# Side-chain swaps in a minibinder against a Streptomyces Fic family toxin

The target was the toxin component of a Fic family toxin-antitoxin system from Streptomyces.

Target sequence: MFLQIDVPWLLRIAHAELPGDPEVVDWGPLEAARSRHCYQVMDTPVYDQPHHRAAALLQTLIRLPALEHSNEIFAAAVAAAYLHASGLRVSVSTKEVGDLLEQVAAGQLDFRQTAAVMLEWTL

Starting binder sequence: SALEELKKKLEEILESKDYSNRDEILDFFDKYPDFSSSFRSALDSSGGEYDPNSKEDVSLFRSELEEFLDLVKEYIDSNS

Modelled complex:
Amino acid sequence: MFLQIDVPWLLRIAHAELPGDPEVVDWGPLEAARSRHCYQVMDTPVYDQPHHRAAALLQTLIRLPALEHSNEIFAAAVAAAYLHASGLRVSVSTKEVGDLLEQVAAGQLDFRQTAAVMLEWTL
Amino acid sequence: SALEELKKKLEEILESKDYSNRDEILDFFDKYPDFSSSFRSALDSSGGEYDPNSKEDVSLFRSELEEFLDLVKEYIDSNS
């Protein structure tokens, strides 16, 4: 049983968490993040763990900017909110978030490495 | 293999940046419904006709193609 989120859920996080409440400038990335996190192949979820789904959301929202600004913080906020809403305890510092975002933006982490960091946020 | 064909096709489309022929592209992916059904469902949920001159329509289509490629790559890596 896996939490599935939708675009309104993403917008609520942006509204609640981001400075300046940035407007949506590209709706495609929001739908792409939603579709990816619950994607199925042969009727089976591709991302079958909360930390995998959080990583999918984070990667998508960093790679494909949806908001006029603060897209990296948005991606991190969504990932953390997904883990929390999935019933996991999230413990991560501002520095640790910043380090992850720099690594992803620089292309230094693949999906499995990003998912491993998401799991570490819940330990 | 089907996944390698999907990967190659997705890479070709995204490299070309030509999104005007969505129906032909969808016809190709519809041959692999076990892998493409979620991709198709996301596009069908818009409820409108695709306009290749609409930046909004193209952005939605391109974004779904990019995430489909990432998923295919990850699936290949997980099953190799």

All structures and binding outcomes described here were computational predictions, and none was measured experimentally.

## Ser63Asp

Ser63Asp, when placed in the starting baseline, shifted predicted binding very unfavorably. Ser63, on binder helix 4, had rested against target Gly28, whereas the mutant could not be placed reliably on the target. A larger, charged side chain probably did not suit so close an approach.

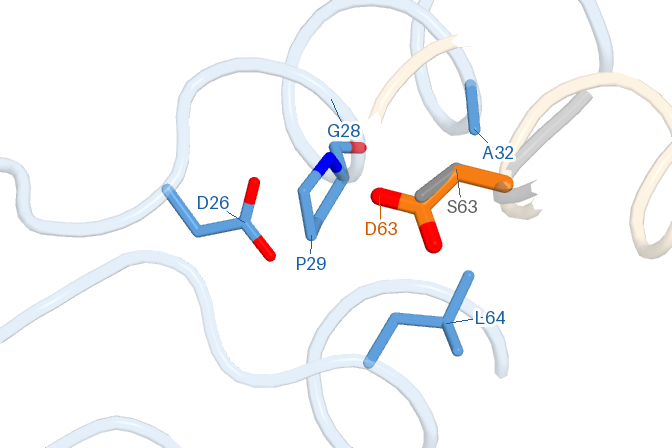
Ser63Asp overlaid on the earlier pose near target Asp26, Gly28 and Pro29, with the old side chain gray, the new one orange and target residues blue. The close-ups each come from a single predicted structure, whose polar contacts are dashed; a bond that most other predictions lack is treated as absent in the text.

## Glu67Ala + Ser78Leu

The predicted binding outlook for Glu67Ala + Ser78Leu was strongly positive, and this mutant became the baseline. On helix 4, Glu67 had formed salt bridges with target Arg36 and Arg63 and a hydrogen bond with target Thr60; alanine touched only target Ala32. Leu78 grazed target Val46 and Arg112, where serine had made no lasting contact. Reduced crowding or added nonpolar surface may have helped, but neither swap was tested alone.

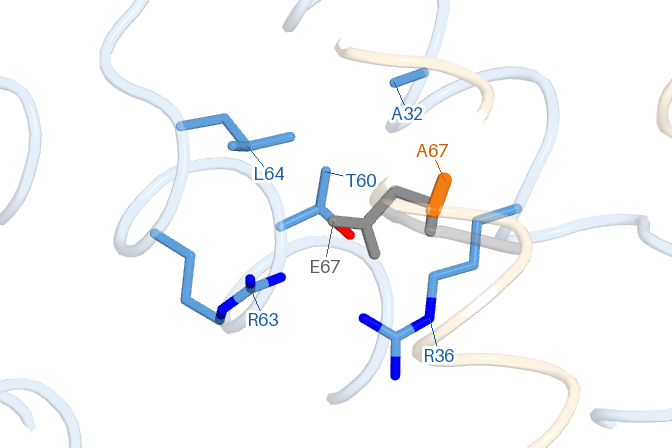
Glu67Ala with target Ala32, Arg36, Thr60, Arg63 and Leu64.

## Ser38Leu

In essence, Ser38Leu greatly reduced predicted binding. On helix 3, serine had touched target Tyr39 and hydrogen-bonded to the backbone of target Gln40. Leucine contacted both without that bond, and the backbone hydrogen bond between binder Asp34 and target Met42 also disappeared. Together, these losses may have loosened helix 3.

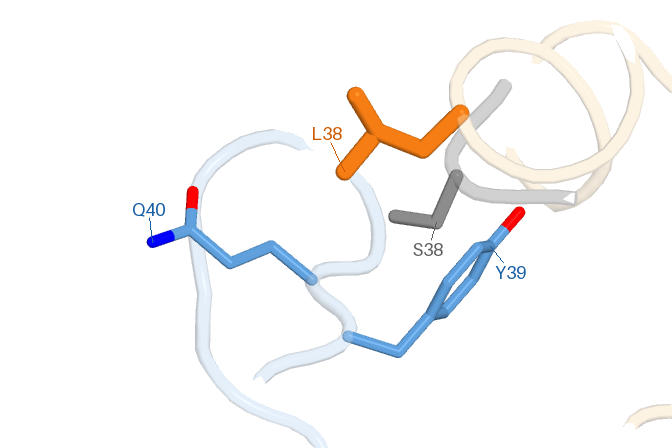
Ser38Leu beside target Tyr39 and Gln40.

## Phe39Tyr

Phe39Tyr amounted to a predicted setback. Either residue at this helix 3 position lay against target Tyr39 and hydrogen-bonded to it through the binder backbone. Binder Glu74 even regained polar links to target Arg36 and Tyr47, so the contacts did not explain the decline.

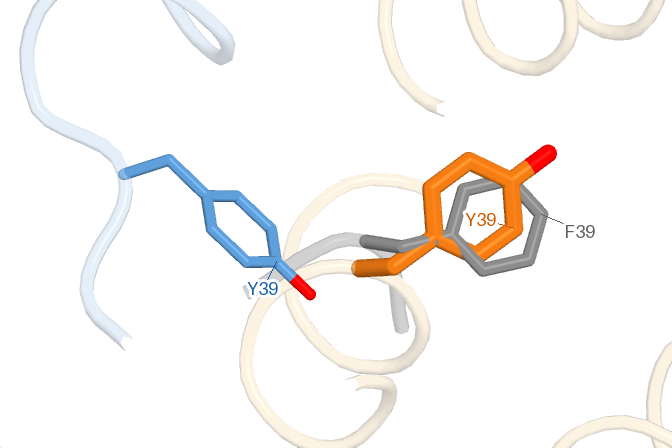
The binder's Phe39Tyr swap beside target Tyr39.

## Ser63Asp in the Ala67/Leu78 background

For Ser63Asp, computed binding was again far lower. Serine had nestled against target Gly28 and Pro29, and aspartate once more left no dependable binding arrangement. Repulsion from nearby target Asp26 may have compounded a poor fit.

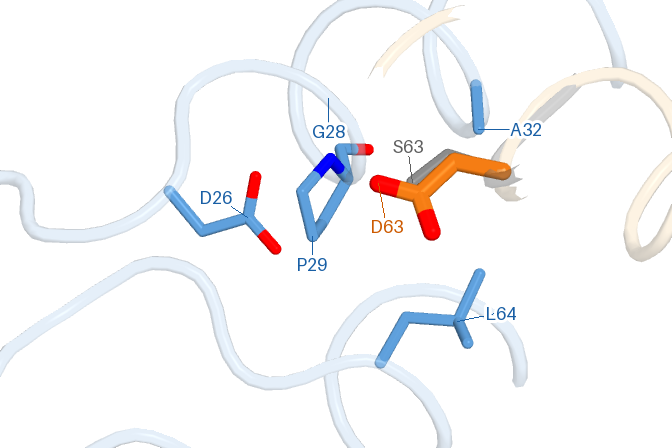
Ser63Asp near target Asp26, Gly28 and Pro29.

## Glu74Leu

Versus the baseline, Glu74Leu was predicted to be a much weaker binder. Glu74, on helix 4, had leaned on target Phe111, and leucine additionally reached target Val46 and Tyr47. However, the binder shifted, losing hydrogen bonds from its Phe35 backbone to target Tyr39 and from its Ser59 to target Asp26. The extra hydrophobic contact apparently came at the expense of the wider fit.

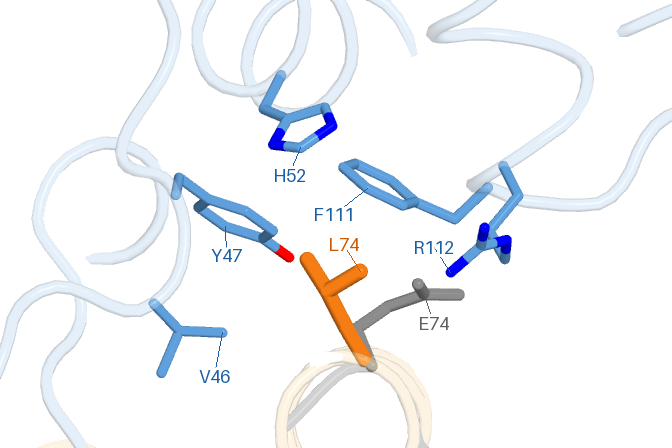
Glu74Leu near target Val46, Tyr47 and Phe111, with the old binder overlaid on the new pose.

## Leu71Val

Introducing Leu71Val shifted modelled binding favorably, and the swap joined the baseline. Valine retained this helix 4 position's contacts with target Tyr39 and Val46 and added Tyr47. Binder Asp70 and Glu74 both gained contact with target Arg36, although binder Glu66 lost a salt bridge to target Arg63. The shorter side chain may have let the helix settle closer.

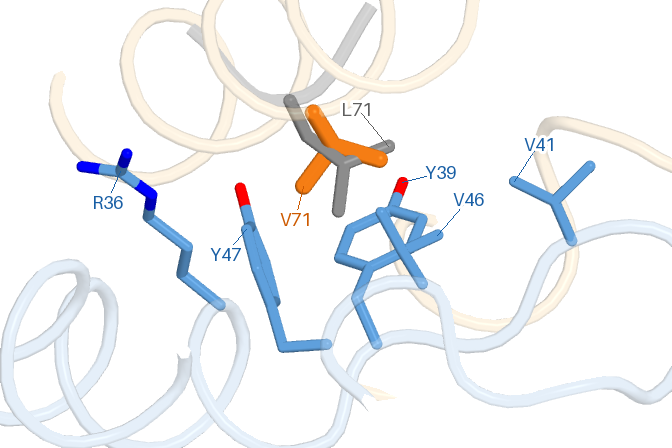
Leu71Val among target Arg36, Tyr39, Val46 and Tyr47.

## Ser46Lys

The computed outlook for Ser46Lys was neutral, and serine was retained. Neither side chain at this helix 3 position engaged the target consistently, which probably explained why added length and charge mattered little.

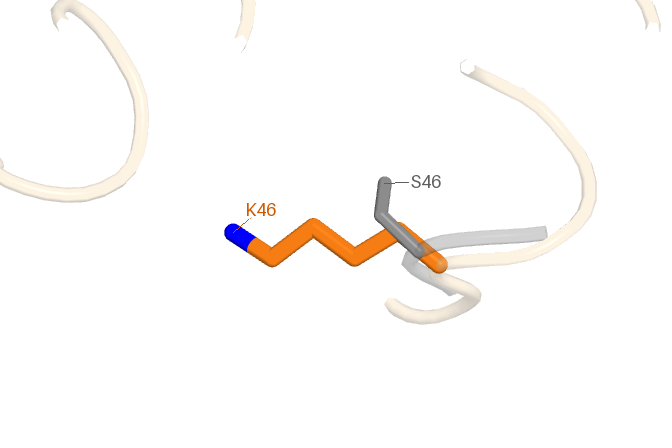
Ser46Lys, with no target residue close enough to be drawn.

## Ala67Val

Ala67Val essentially left predicted binding as it was, and alanine stayed. Valine touched target Arg36 as well as Ala32, while binder Leu60 lost contact with target Glu31. The site seemed to accept either small nonpolar residue.

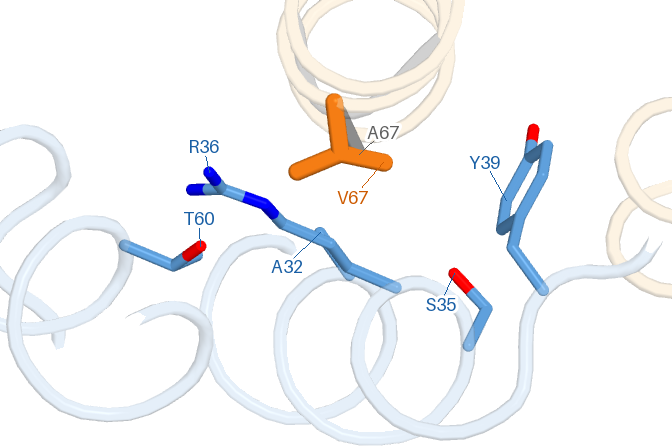
Ala67Val near target Ala32 and Arg36.

## Phe68Asp + Leu78Phe

Overall, Phe68Asp + Leu78Phe was a predicted setback. On helix 4, Asp68 hydrogen-bonded to target Tyr39, where an aromatic ring had rested, and Phe78 settled against target Val46 and Phe111, replacing leucine's glancing contacts. Binder Ser38 and Phe39 lost their hydrogen bonds to the target. Disturbed packing around target Tyr39 was a plausible cause, but the swaps' effects could not be separated.

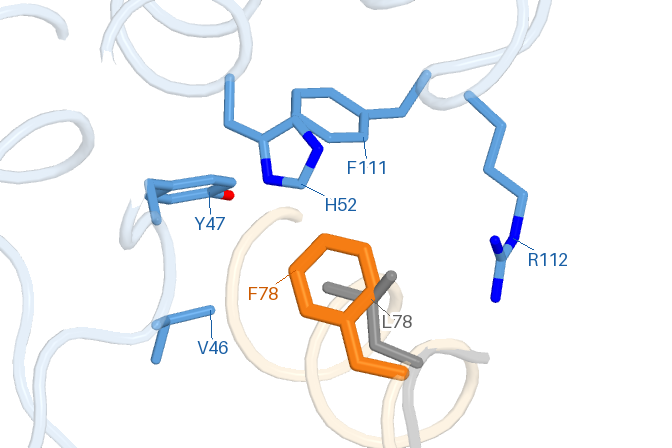
Leu78Phe near target Val46, Phe111 and Arg112.

## Asp34Ser + Asp70Ser

For Asp34Ser + Asp70Ser, modelled binding held steady, and the baseline was unchanged. On helix 3, Ser34 lost packing against target Met42 but kept the bond between their backbones, which required no particular side chain. On helix 4, Ser70 exchanged salt bridges with target Arg36 and Arg63 for a hydrogen bond to the latter.

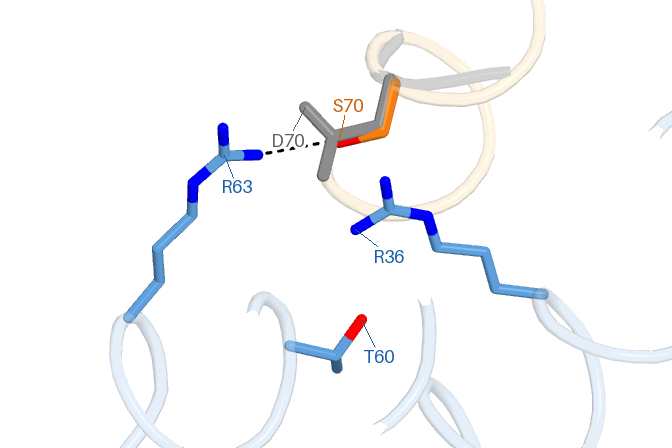
Asp70Ser with target Arg36, Thr60 and Arg63.

## Glu74Asp

Compared with the baseline, Glu74Asp was predicted to be the stronger binder, and it was carried forward. Aspartate preserved the salt bridge to target Arg36, the hydrogen bond to target Tyr47 and packing against target Tyr47 and Phe111. Binder Val71 now reached target Arg36, binder Leu78 met target Phe111, and the binder's Phe35 backbone regained its bond to target Tyr39. The shorter acid may have satisfied the same partners while seating its neighbors better.

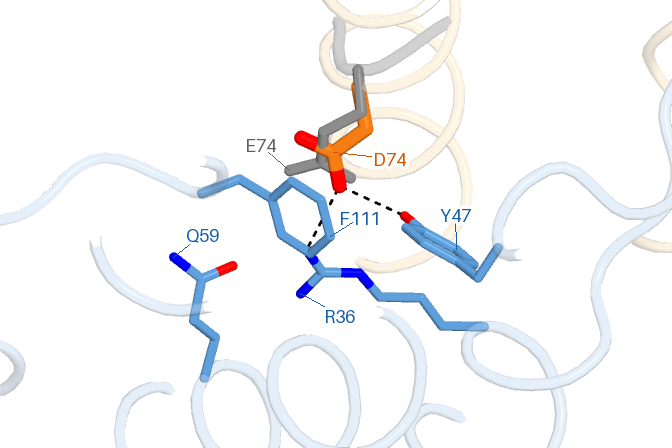
Glu74Asp with target Arg36, Tyr47 and Phe111.

## Ser38Phe + Leu60Tyr

Placed in the baseline, Ser38Phe + Leu60Tyr left predicted binding about where it was and was not adopted. Phe38 gave up serine's hydrogen bond but spread across target Cys38, Tyr39 and Gln40. Tyr60, on helix 4, touched target Glu31 as leucine had. Unlike Ser38Leu, this mutant kept the backbone bond to target Met42, which may have mattered, although compensation by Tyr60 remained possible.

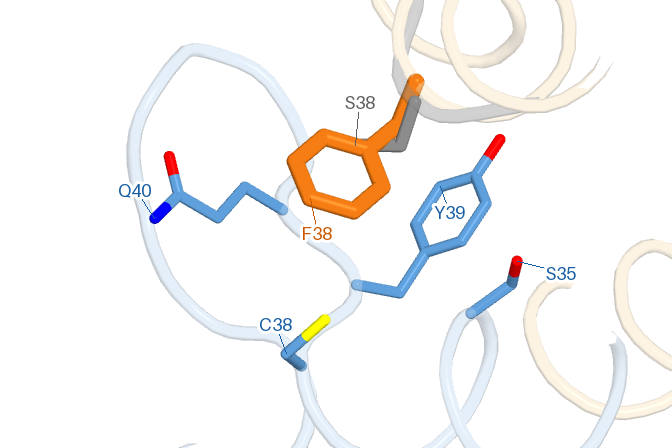
Ser38Phe beside target Cys38, Tyr39 and Gln40.

## Glu66Phe

The modelled outlook for Glu66Phe was neutral, so glutamate remained. Both side chains lay against target Leu64 from helix 4, and offering that leucine an aromatic partner brought no evident benefit.

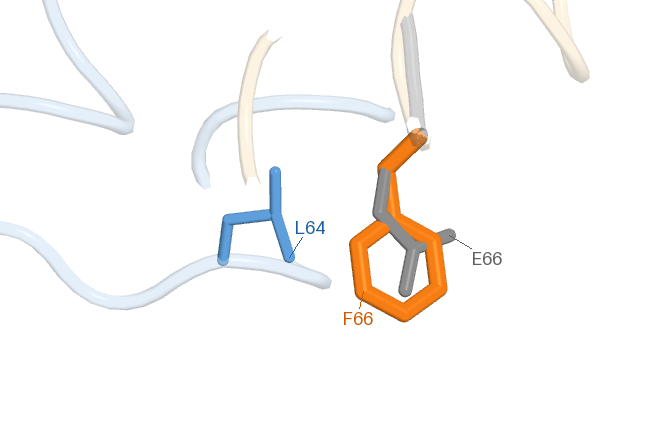
Glu66Phe beside target Leu64.

## Asp70Glu

In effect, Asp70Glu left computed binding unchanged, and it was not kept. The longer acid still touched target Arg36 and paired with target Arg63, but lost the salt bridge to Arg36, suggesting that this bridge was dispensable.

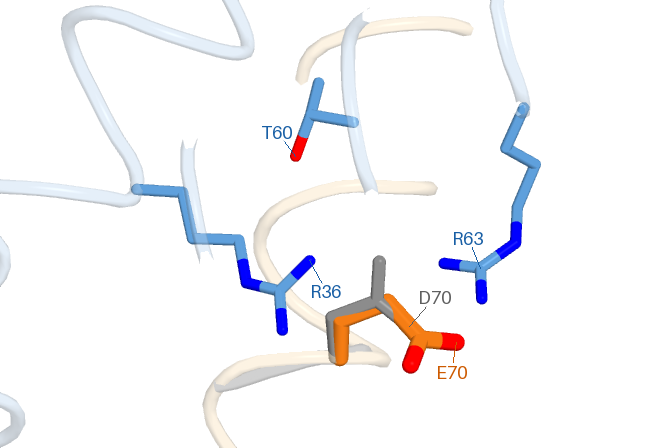
Asp70Glu with target Arg36, Thr60 and Arg63.

## Asp74Phe

Asp74Phe was a large predicted setback. The ring contacted target Val46, Tyr47, His52, Phe111 and Arg112 but could not reproduce aspartate's polar bonds. The binder shifted, and its Phe35 and Phe39 lost interactions with target Tyr39. As with leucine, a hydrophobic residue here appeared to pull the interface out of register.

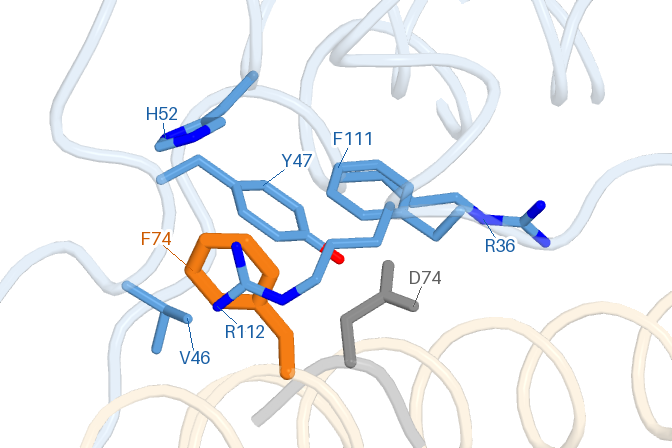
Asp74Phe among target Arg36, Tyr47, His52 and Phe111.

## Asp77Glu

For Asp77Glu, predicted binding was steady, and aspartate was retained. Near the end of helix 4, both acids held target Arg112 through packing, a salt bridge and a backbone hydrogen bond. Glutamate also approached the like charge of target Asp110, without apparent net cost.

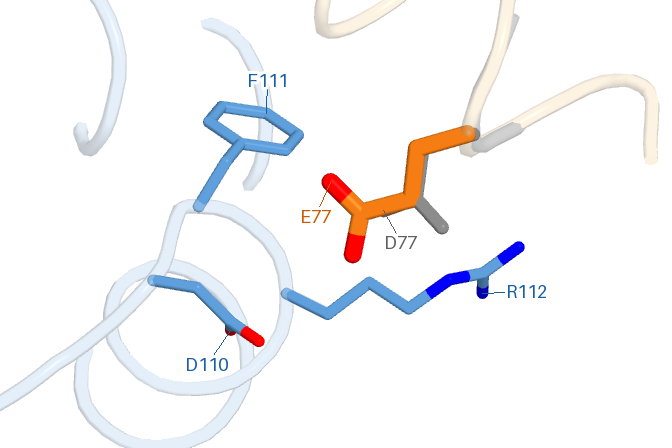
Asp77Glu near target Asp110, Phe111 and Arg112.

## Asp70Ser

Against the baseline, Asp70Ser alone was predicted to bind about equally well and was not adopted. Serine stayed in contact with target Arg36 but lost the salt bridges to target Arg36 and Arg63, again suggesting that charge here was optional.

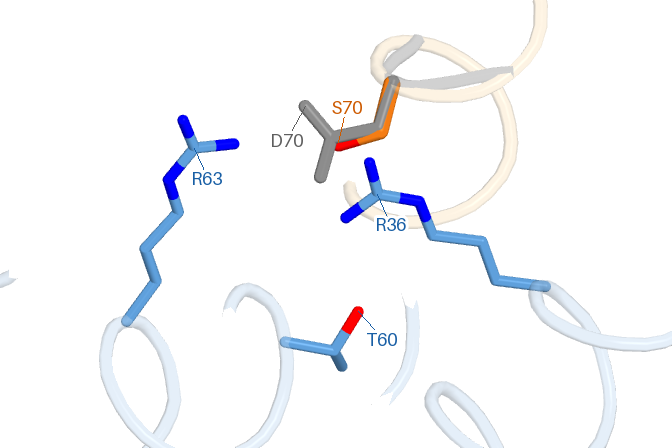
Asp70Ser near target Arg36, Thr60 and Arg63.

## Glu67Ala + Leu71Val + Glu74Asp + Ser78Leu

The best design overall combined these four swaps. Its interface was modelled with confidence, and its predicted binding was far better than that of the starting design.

Final binder sequence: SALEELKKKLEEILESKDYSNRDEILDFFDKYPDFSSSFRSALDSSGGEYDPNSKEDVSLFRSELEAFLDVVKDYIDLNS

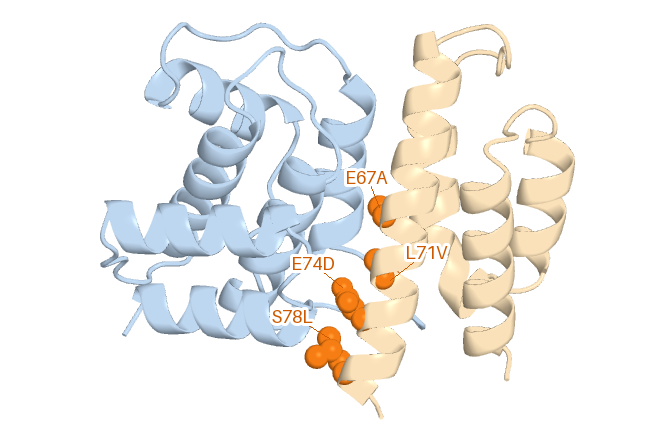
The final complex, with the target pale blue, the binder pale orange and side chains that differ from the start as orange spheres.

## What the predictions favored

On binder helix 4, the predictions favored compact side chains: serine at 63 against target Gly28 and Pro29, valine at 71 against target Tyr39 and Tyr47, and a short acid at 74 linking target Arg36 and Tyr47. Alanine or valine suited position 67, although alanine's advantage over glutamate was seen only together with Leu78. Binder Ser59 and Arg62 engaged target Asp26 but were never varied, and either acid at 77 paired with target Arg112.

The favored models also surrounded target Tyr39 with binder Ser38, Phe39 and Phe68, and tied helix 3 to target Tyr39, Gln40 and Met42 through hydrogen bonds involving backbone atoms. Binder positions 34, 46, 66 and 70 tolerated the swaps tried.

The predictions disfavored aspartate at binder position 63, leucine at 38, tyrosine at 39, the Phe68Asp + Leu78Phe pair, and leucine or phenylalanine at 74, where extra local packing came with a displaced binder.